The starting design is an antibody Fv directed at a HigA family addiction module antidote protein from Alphaproteobacteria.

Starting design: VH: EVQLLESGGGLVQPGGSLRLSCAASGFTLSKYEMSWVRQAPGKGLEWVSSIDRNRGTGYYADSVKGRFTISRDNSKNTLYLQMNSLRAEDTAVYYCARDYELPGDYDLPMDVWGQGTTVTVSS VL: QAVLTQPASLSASPGASASLTCTLRSGINVGDYSIYWYQQKPGSPPQYLLRYFSEAFKQQGSGVPSRFSGSKDASANAGILLISGLQSEDEADYYCMIEHSGGDVFGGGTKLTVL

Target: MTHPGIMVREQCIAKNGLTVTEAARILCVDRQTLSNLLNARSGMSPEMAVRLEKVFGTPARDWMQRQLDYEYAQVMKRAKKIKVEPFAPPGQAQQGRGNA

Here is the predicted structure of the unmutated complex.
């Protein structure tokens, strides 16, 4: 899964011939904030997604979906390290034992 | 060899004006963001202004906004700082610096500095 | 409160190590910033040393010896410049800088004395 910041780098910044300094000004964010997203140092925030929609047109929902898909792919690589057990509701446990 | 050379400093009274120049050699100035940084006597460094490489948009520290104007002349490969309504607290050595955007990560160190030119604002 | 705070002075012996700190004010997090470091000797302009965001995003300035390195102390909210194997020519003022609030912000500088 490509980090959403890499997509912003290519589809919004490079495609429009913008420097990072210009793009940060247009998006009304600090240059470091934008640079962190473009380098995949940080994730896409909902506020940034809205700024990108208002400035470049791609819907904020599409950016948030890309962020979701990326984060899901990343956590699933380490899912076996998340050690929790399934919840067994009391009624279901009684039902399973009584009928077999 | 990449070099920056500031000039135009001097003694000026409060409320006066001065224009600093920064001549670049060994590189094309318009391909880089450029900055002015000042240092008051015995004090630390203070960023003053930067100019973006693409459209030449100027950015300013709050302490100088509305009084200073950064510009460049690409045909002369020269950066300028127009300083108006000068105050005693503007007394400093003024450096120009080249902002070099690092390939692949967009961090922006000031990799080349000039020798500085001295501005003294005194009655 | 200043955005970046550096101790005014630091002394260390030749051959020892010096650890110069650059503390960010409350409300901004060192983990979110590239920390740039500059050296200035008396009568000379500053010179770029290095920048450090993380081990994956760091860069040494041209000609800067590897005994200069950057790091961060997250618990102190600080950037760190480490100078190992101190030499007499390392005696200088050291400034940190971050890109913040639409521009660049420098710390007040640390005078390093090598004795």

All structures and effects on binding are computed predictions, not measurements. Numbering is sequential along each chain, and residues belong to the target unless marked heavy or light.

Heavy CDR2 sits against target Thr19, Thr21 and Glu22, while heavy Tyr106 lies among Arg9, Val20, Ser35, Leu38 and Asn39. The light chain covers Asp30, Gln32, Asn36 and Arg41. Salt bridges link heavy Glu101 and light Glu99 to Arg31, and heavy Asp107 to Arg41. This design is the first lead.

## Design 1

Three mutations enter together: heavy arginine 53 to tyrosine, light phenylalanine 53 to isoleucine and light glutamate 99 to glutamine. The original residues respectively rest on target Thr19, lie against Asn36 and Arg41, and pair with Arg31.

Predicted binding is severely impaired, and the starting design remains the current lead. The variant cannot be placed reliably on the target. Losing a charge pair and an aromatic face may matter, but the effects cannot be separated.

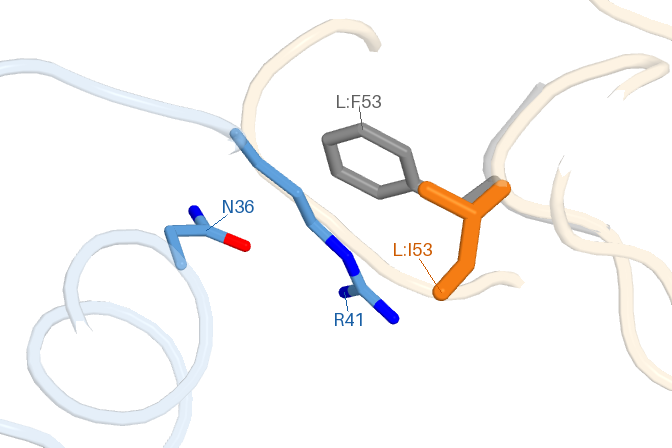
Light phenylalanine 53 to isoleucine is overlaid on the earlier pose beside target Asn36 and Arg41, with the old side chain gray, the new one orange and target residues blue. Only one of the repeated predictions is pictured each time, with dashes for its possible hydrogen bonds; the text counts only contacts that most of the models share.

## Design 2

The light chain changes at tyrosine 33 to arginine, phenylalanine 53 to tyrosine and aspartate 104 to tyrosine. Light Tyr33 touches target Gln32, light Phe53 touches Asn36 and Arg41, and light Asp104 has no lasting partner.

These mutations yield a binder predicted to grip more firmly than the current lead, and all three are carried forward. Light Arg33 forms a salt bridge with Asp30, light Tyr53 keeps the same neighbours, and light Tyr104 stays unengaged. Heavy Asp52 stops packing against Glu22. The new charge pair is a plausible source of the gain, although it is not tested alone.

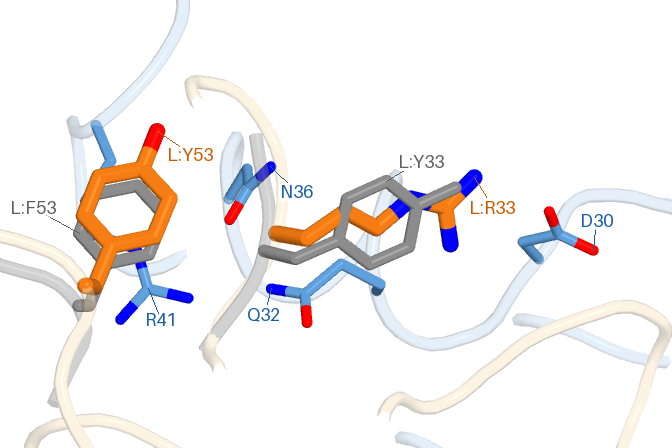
Light phenylalanine 53 to tyrosine and light tyrosine 33 to arginine appear with target Asp30, Gln32, Asn36 and Arg41.

## Design 3

This design combines heavy aspartate 107 to glutamine, light arginine 33 to leucine and light phenylalanine 57 to glutamine. The first two residues pair with target Arg41 and Asp30, respectively, and the third lies against Asn39 and Arg41.

Against the target, this form is predicted to perform far worse than the current lead. The binder shifts: heavy Gln107 only grazes Arg31 and Gln32, light Leu33 rests on Asp30, and light Gln57 meets Gln32 and hydrogen bonds to Asn36. Other contacts form, but heavy-chain contacts with Gly17, Thr19 and Thr21 are lost. Removing two salt bridges and a ring probably undermines the original orientation.

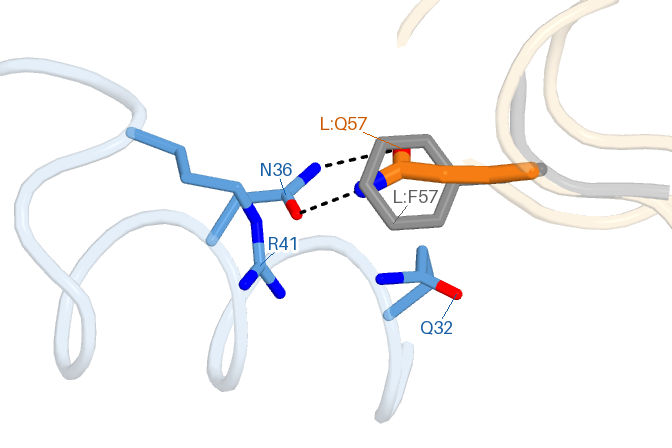
Light phenylalanine 57 to glutamine appears with target Gln32, Asn36 and Arg41, with the old binder overlaid on the new pose.

## Design 4

The mutations are heavy glutamate 33 to tyrosine, heavy tyrosine 59 to lysine and light arginine 33 to lysine. Heavy Glu33 hydrogen bonds to target Thr21, heavy Tyr59 covers Thr21 and Arg25, and light Arg33 pairs with Asp30.

Relative to the current lead, the variant sharply reduces predicted binding, and no dependable pose emerges. A lysine near Arg25 could be repelled, and a tyrosine could crowd Thr21.

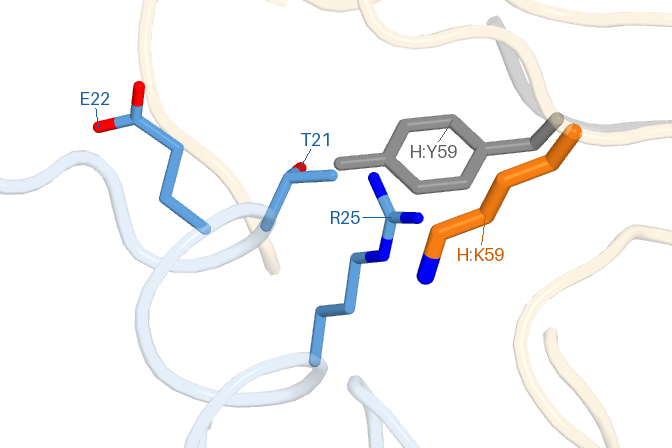
Heavy tyrosine 59 to lysine is overlaid on the earlier pose near target Thr21, Glu22 and Arg25.

## Design 5

Light serine 34 to asparagine accompanies light serine 101 to glycine. The first serine makes a backbone hydrogen bond with target Gln32, and the second only brushes Asp30.

Modelling suggests that the binder gains affinity, and both mutations join the current lead. Light Asn34 keeps the backbone bond, packs against Gln32 and hydrogen bonds to Arg41, while light Gly101 has no stable contact. Heavy Asp105 trades a backbone bond with Ser35 for a salt bridge with Arg41, and heavy Asp107 bonds to Ser35. The longer amide may suit this polar patch, though glycine's flexibility could also contribute.

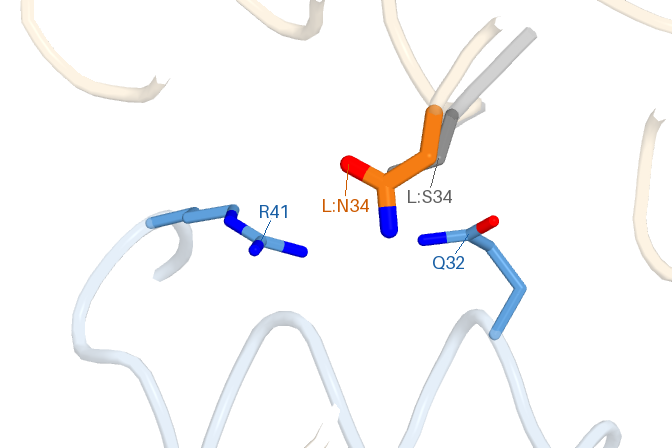
Light serine 34 to asparagine appears with target Gln32 and Arg41.

## Design 6

Two rings grow, through heavy tyrosine 106 to tryptophan and light tyrosine 53 to tryptophan. Heavy Tyr106 sits against target Arg9, Val20 and Leu38, with backbone bonds to Arg31 and Asn39. Light Tyr53 touches Asn36 and Arg41.

In predicted binding, the variant is greatly impaired relative to the current lead. Heavy Trp106 loses Leu38 and touches Asn39 without the backbone bond, whereas light Trp53 keeps its partners. The salt bridges from light Arg33 to Asp30 and heavy Asp105 to Arg41 disappear. The added bulk may keep the surrounding loops from seating closely.

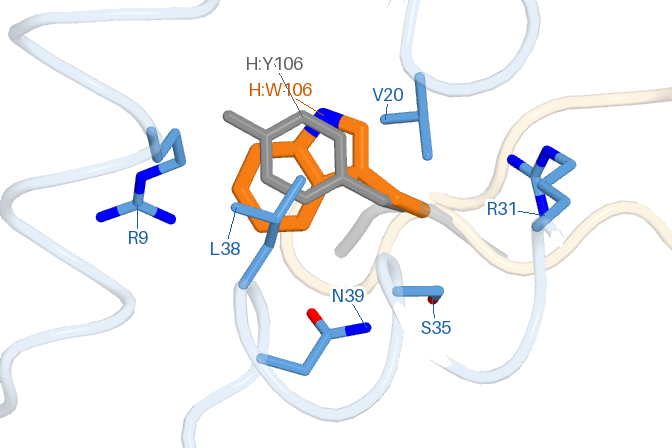
Heavy tyrosine 106 to tryptophan appears among target Arg9, Val20, Arg31, Ser35, Leu38 and Asn39.

## Design 7

Heavy glycine 104 to asparagine is paired with light phenylalanine 57 to leucine. The glycine skims target Arg9 and Asn39, and the phenylalanine rests on Arg41.

The resulting binder is expected to grip much less firmly than the current lead, and its placement is uncertain. The heavy loop may need glycine's backbone freedom, or Arg41 may favour a flat ring over a branched side chain.

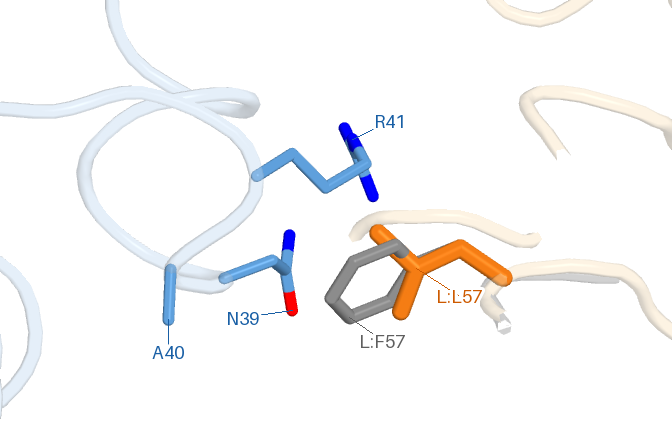
Light phenylalanine 57 to leucine appears beside target Asn39, Ala40 and Arg41.

## Design 8

Heavy CDR2 changes at aspartate 52 to asparagine and arginine 55 to histidine. Heavy Asp52 hydrogen bonds to target Thr19 and lies against the like-charged Glu22, with which heavy Arg55 forms a salt bridge.

This form is predicted to perform worse than the current lead. Heavy Asn52 still touches Glu22 but loses the Thr19 bond, and heavy His55 disengages. Arg41 also loses its bonds to heavy Asp105 and light Asn34. Any relief of charge repulsion seems too small to offset the lost interactions.

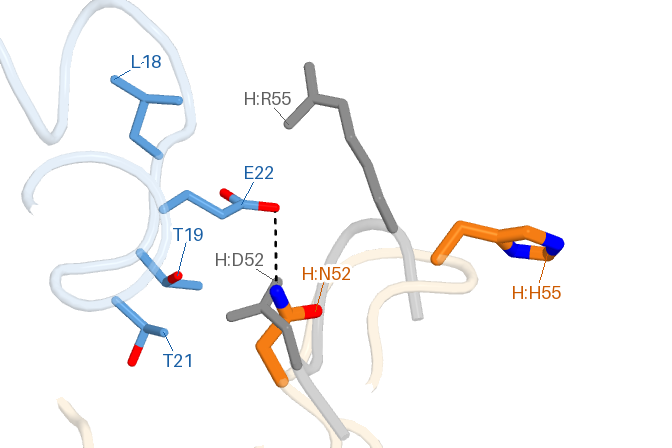
Heavy aspartate 52 to asparagine and heavy arginine 55 to histidine appear with target Leu18, Thr19, Thr21 and Glu22.

## Design 9

A reversion, light asparagine 34 to serine, comes with light glycine 103 to isoleucine. The asparagine engages target Gln32 and Arg41, while the glycine makes no persistent contact.

The effect is to reduce computed binding relative to the current lead. In a shifted pose, light Ser34 hydrogen bonds to Asp30, and light Ile103 finds no partner. Salt bridges form with Arg9 and Arg25, but heavy-chain contacts with Gly17, Thr19 and Thr21 are lost. Either the missing amide or new bulk in light CDR3 could cause the shift.

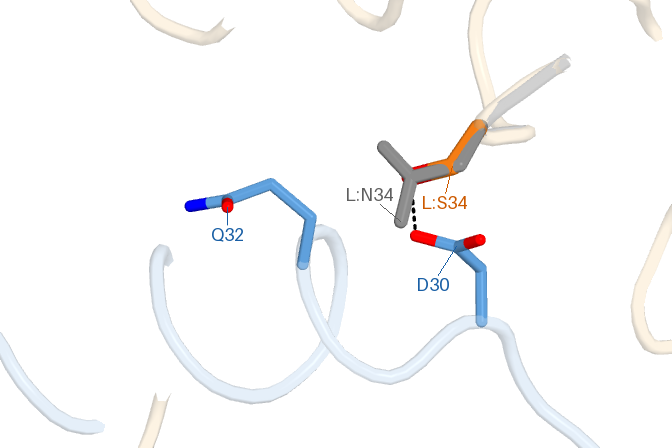
Light asparagine 34 to serine appears with target Asp30 and Gln32, with the old binder overlaid on the new pose.

## Design 10

The only mutation is light glycine 102 to leucine, at a CDR3 position in marginal contact with target Arg25.

Modelling indicates a gain in affinity, and this design becomes the current lead. Light Leu102 packs against Ala24 and Arg25, and light Gly101 forms a backbone-to-backbone hydrogen bond with Arg31. Leucine probably supplies nonpolar surface that matches the alanine and the arginine's aliphatic stem.

Elsewhere, heavy Asp52 settles against Thr19, and light Arg51 no longer lies near the like-charged Arg41. The bonds from heavy Asp105 and light Asn34 to Arg41 are lost, so neither appears essential.

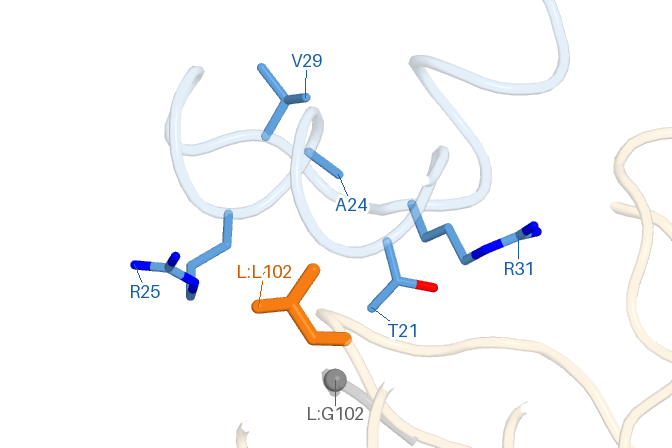
Light glycine 102 to leucine appears with target Thr21, Ala24, Arg25, Val29 and Arg31.

## Design 11

Light phenylalanine 57 to tyrosine is combined with light glutamate 99 to arginine. The ring lies on target Arg41, and the glutamate pairs with Arg31.

Predicted binding is severely impaired compared with the current lead, and no reliable arrangement is found. The charge reversal probably turns attraction to Arg31 into repulsion, although the added hydroxyl may also carry a cost.

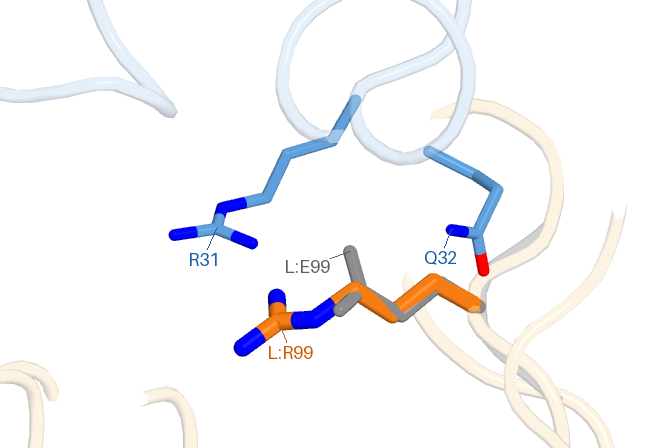
Light glutamate 99 to arginine is overlaid on the earlier pose beside target Arg31 and Gln32.

## Design 12

The light chain changes at asparagine 34 to serine, tyrosine 53 to phenylalanine and phenylalanine 57 to asparagine. Light Asn34 contacts target Gln32, both rings touch Arg41, and light Tyr53 also meets Asn36.

These mutations yield a binder predicted to hold far less firmly than the current lead, with no well-defined pose. The first two restore residues that the starting interface accommodates, which casts suspicion on the loss of light Phe57 without isolating it.

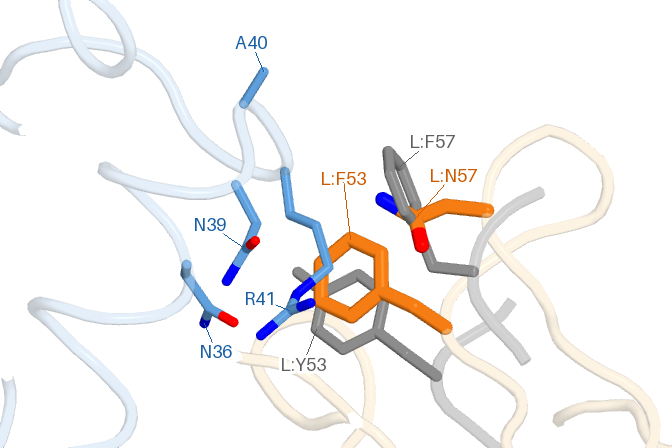
Light tyrosine 53 to phenylalanine and light phenylalanine 57 to asparagine appear with target Asn36, Asn39, Ala40 and Arg41.

## Design 13

Light asparagine 34 to aspartate and light tyrosine 53 to glutamate introduce two acids. The asparagine touches target Gln32, and the tyrosine lies against Asn36 and Arg41.

This form is expected to perform much worse than the current lead. Its position is too uncertain for contacts to explain why. Despite the nearby positive charge, stripping water from two carboxylates and giving up ring packing may be too costly.

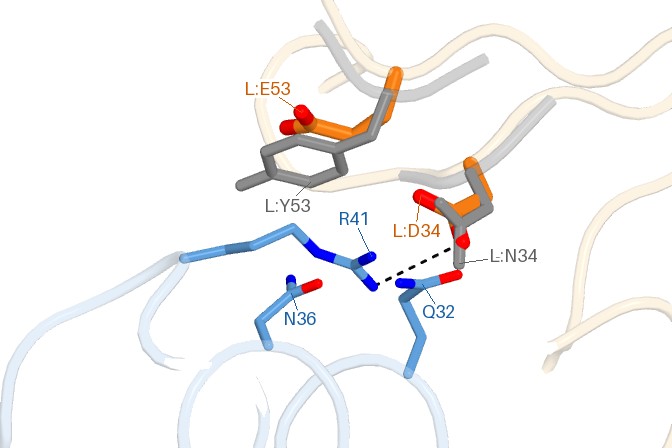
Light asparagine 34 to aspartate and light tyrosine 53 to glutamate appear with target Gln32, Asn36 and Arg41.

## Design 14

Heavy threonine 57 to valine replaces a hydroxyl with a methyl group on a residue that just reaches target Arg25.

The mutation does essentially nothing to predicted binding, and the current lead is kept. Heavy Val57 touches Arg25 just as lightly, consistent with a similar shape at a peripheral site. Heavy Asp52 loses its Thr19 contacts and light Arg51 approaches Arg41, without evident net cost.

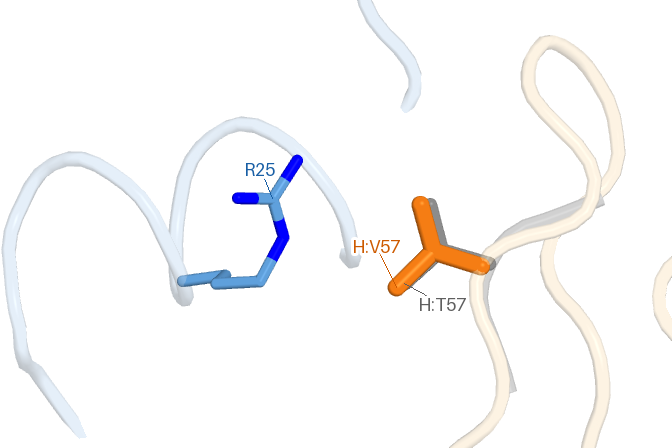
Heavy threonine 57 to valine appears beside target Arg25.

## Design 15

The mutations are heavy arginine 53 to glycine, heavy aspartate 107 to isoleucine and light aspartate 32 to asparagine. Heavy Arg53 rests on target Thr19, heavy Asp107 bonds to Ser35 and Arg41, and light Asp32 makes a backbone hydrogen bond with Asn36.

Modelling suggests that the binder loses affinity relative to the current lead. Light Asn32 preserves the backbone bond, but heavy Gly53 and heavy Ile107 hold no lasting contacts, and heavy Tyr106 leaves Val20. New interactions, including those of heavy Tyr100 with Arg31, apparently fail to replace the lost packing and salt bridge.

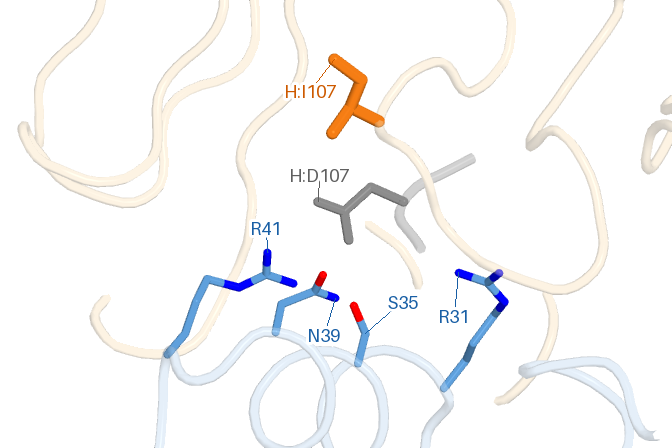
Heavy aspartate 107 to isoleucine appears with target Arg31, Ser35, Asn39 and Arg41.

## Final design and predicted preferences

Design 10 is the best overall, with a confidently modelled interface and far better predicted binding than the start. Its mutations all lie in the light chain: tyrosine 33 to arginine, serine 34 to asparagine, phenylalanine 53 to tyrosine, serine 101 to glycine, glycine 102 to leucine and aspartate 104 to tyrosine.

Final design: VH: EVQLLESGGGLVQPGGSLRLSCAASGFTLSKYEMSWVRQAPGKGLEWVSSIDRNRGTGYYADSVKGRFTISRDNSKNTLYLQMNSLRAEDTAVYYCARDYELPGDYDLPMDVWGQGTTVTVSS VL: QAVLTQPASLSASPGASASLTCTLRSGINVGDRNIYWYQQKPGSPPQYLLRYYSEAFKQQGSGVPSRFSGSKDASANAGILLISGLQSEDEADYYCMIEHGLGYVFGGGTKLTVL

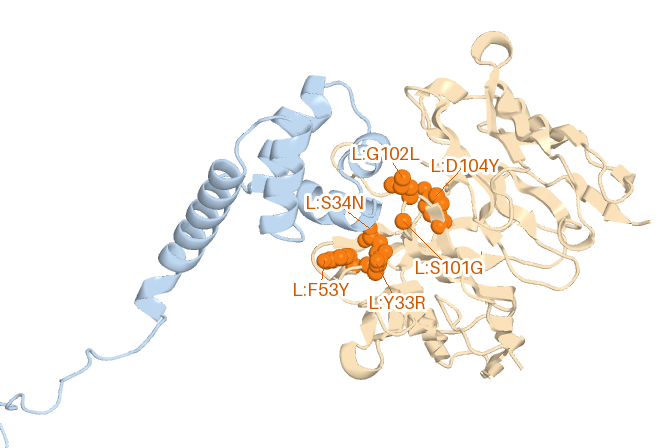
The final complex shows the target in pale blue and the binder in pale orange, with side chains that differ from the start as orange spheres.

The predictions favour opposite charges at specific sites: light Arg33 against target Asp30, light Glu99 against Arg31, heavy Asp107 against Arg41 and heavy Arg55 against Glu22. They also favour single aromatic rings, with heavy Tyr106 on Arg9, Val20 and Leu38, heavy Tyr59 on Thr21 and Arg25, and light Tyr53 and light Phe57 on Arg41. Polar side chains suit heavy positions 33 and 54, which hydrogen bond to Thr21 and Glu22, and light position 34, where asparagine meets Gln32. Nonpolar light Leu102, next to light Gly101, covers Ala24 and Arg25. It is the only gain traced to one mutation, and the other preferences are inferred from contacts and combined changes.

The predictions disfavour designs that remove or reverse those charge pairs, enlarge heavy Tyr106 and light Tyr53 together, place acids at both light positions 34 and 53, or replace light Phe57.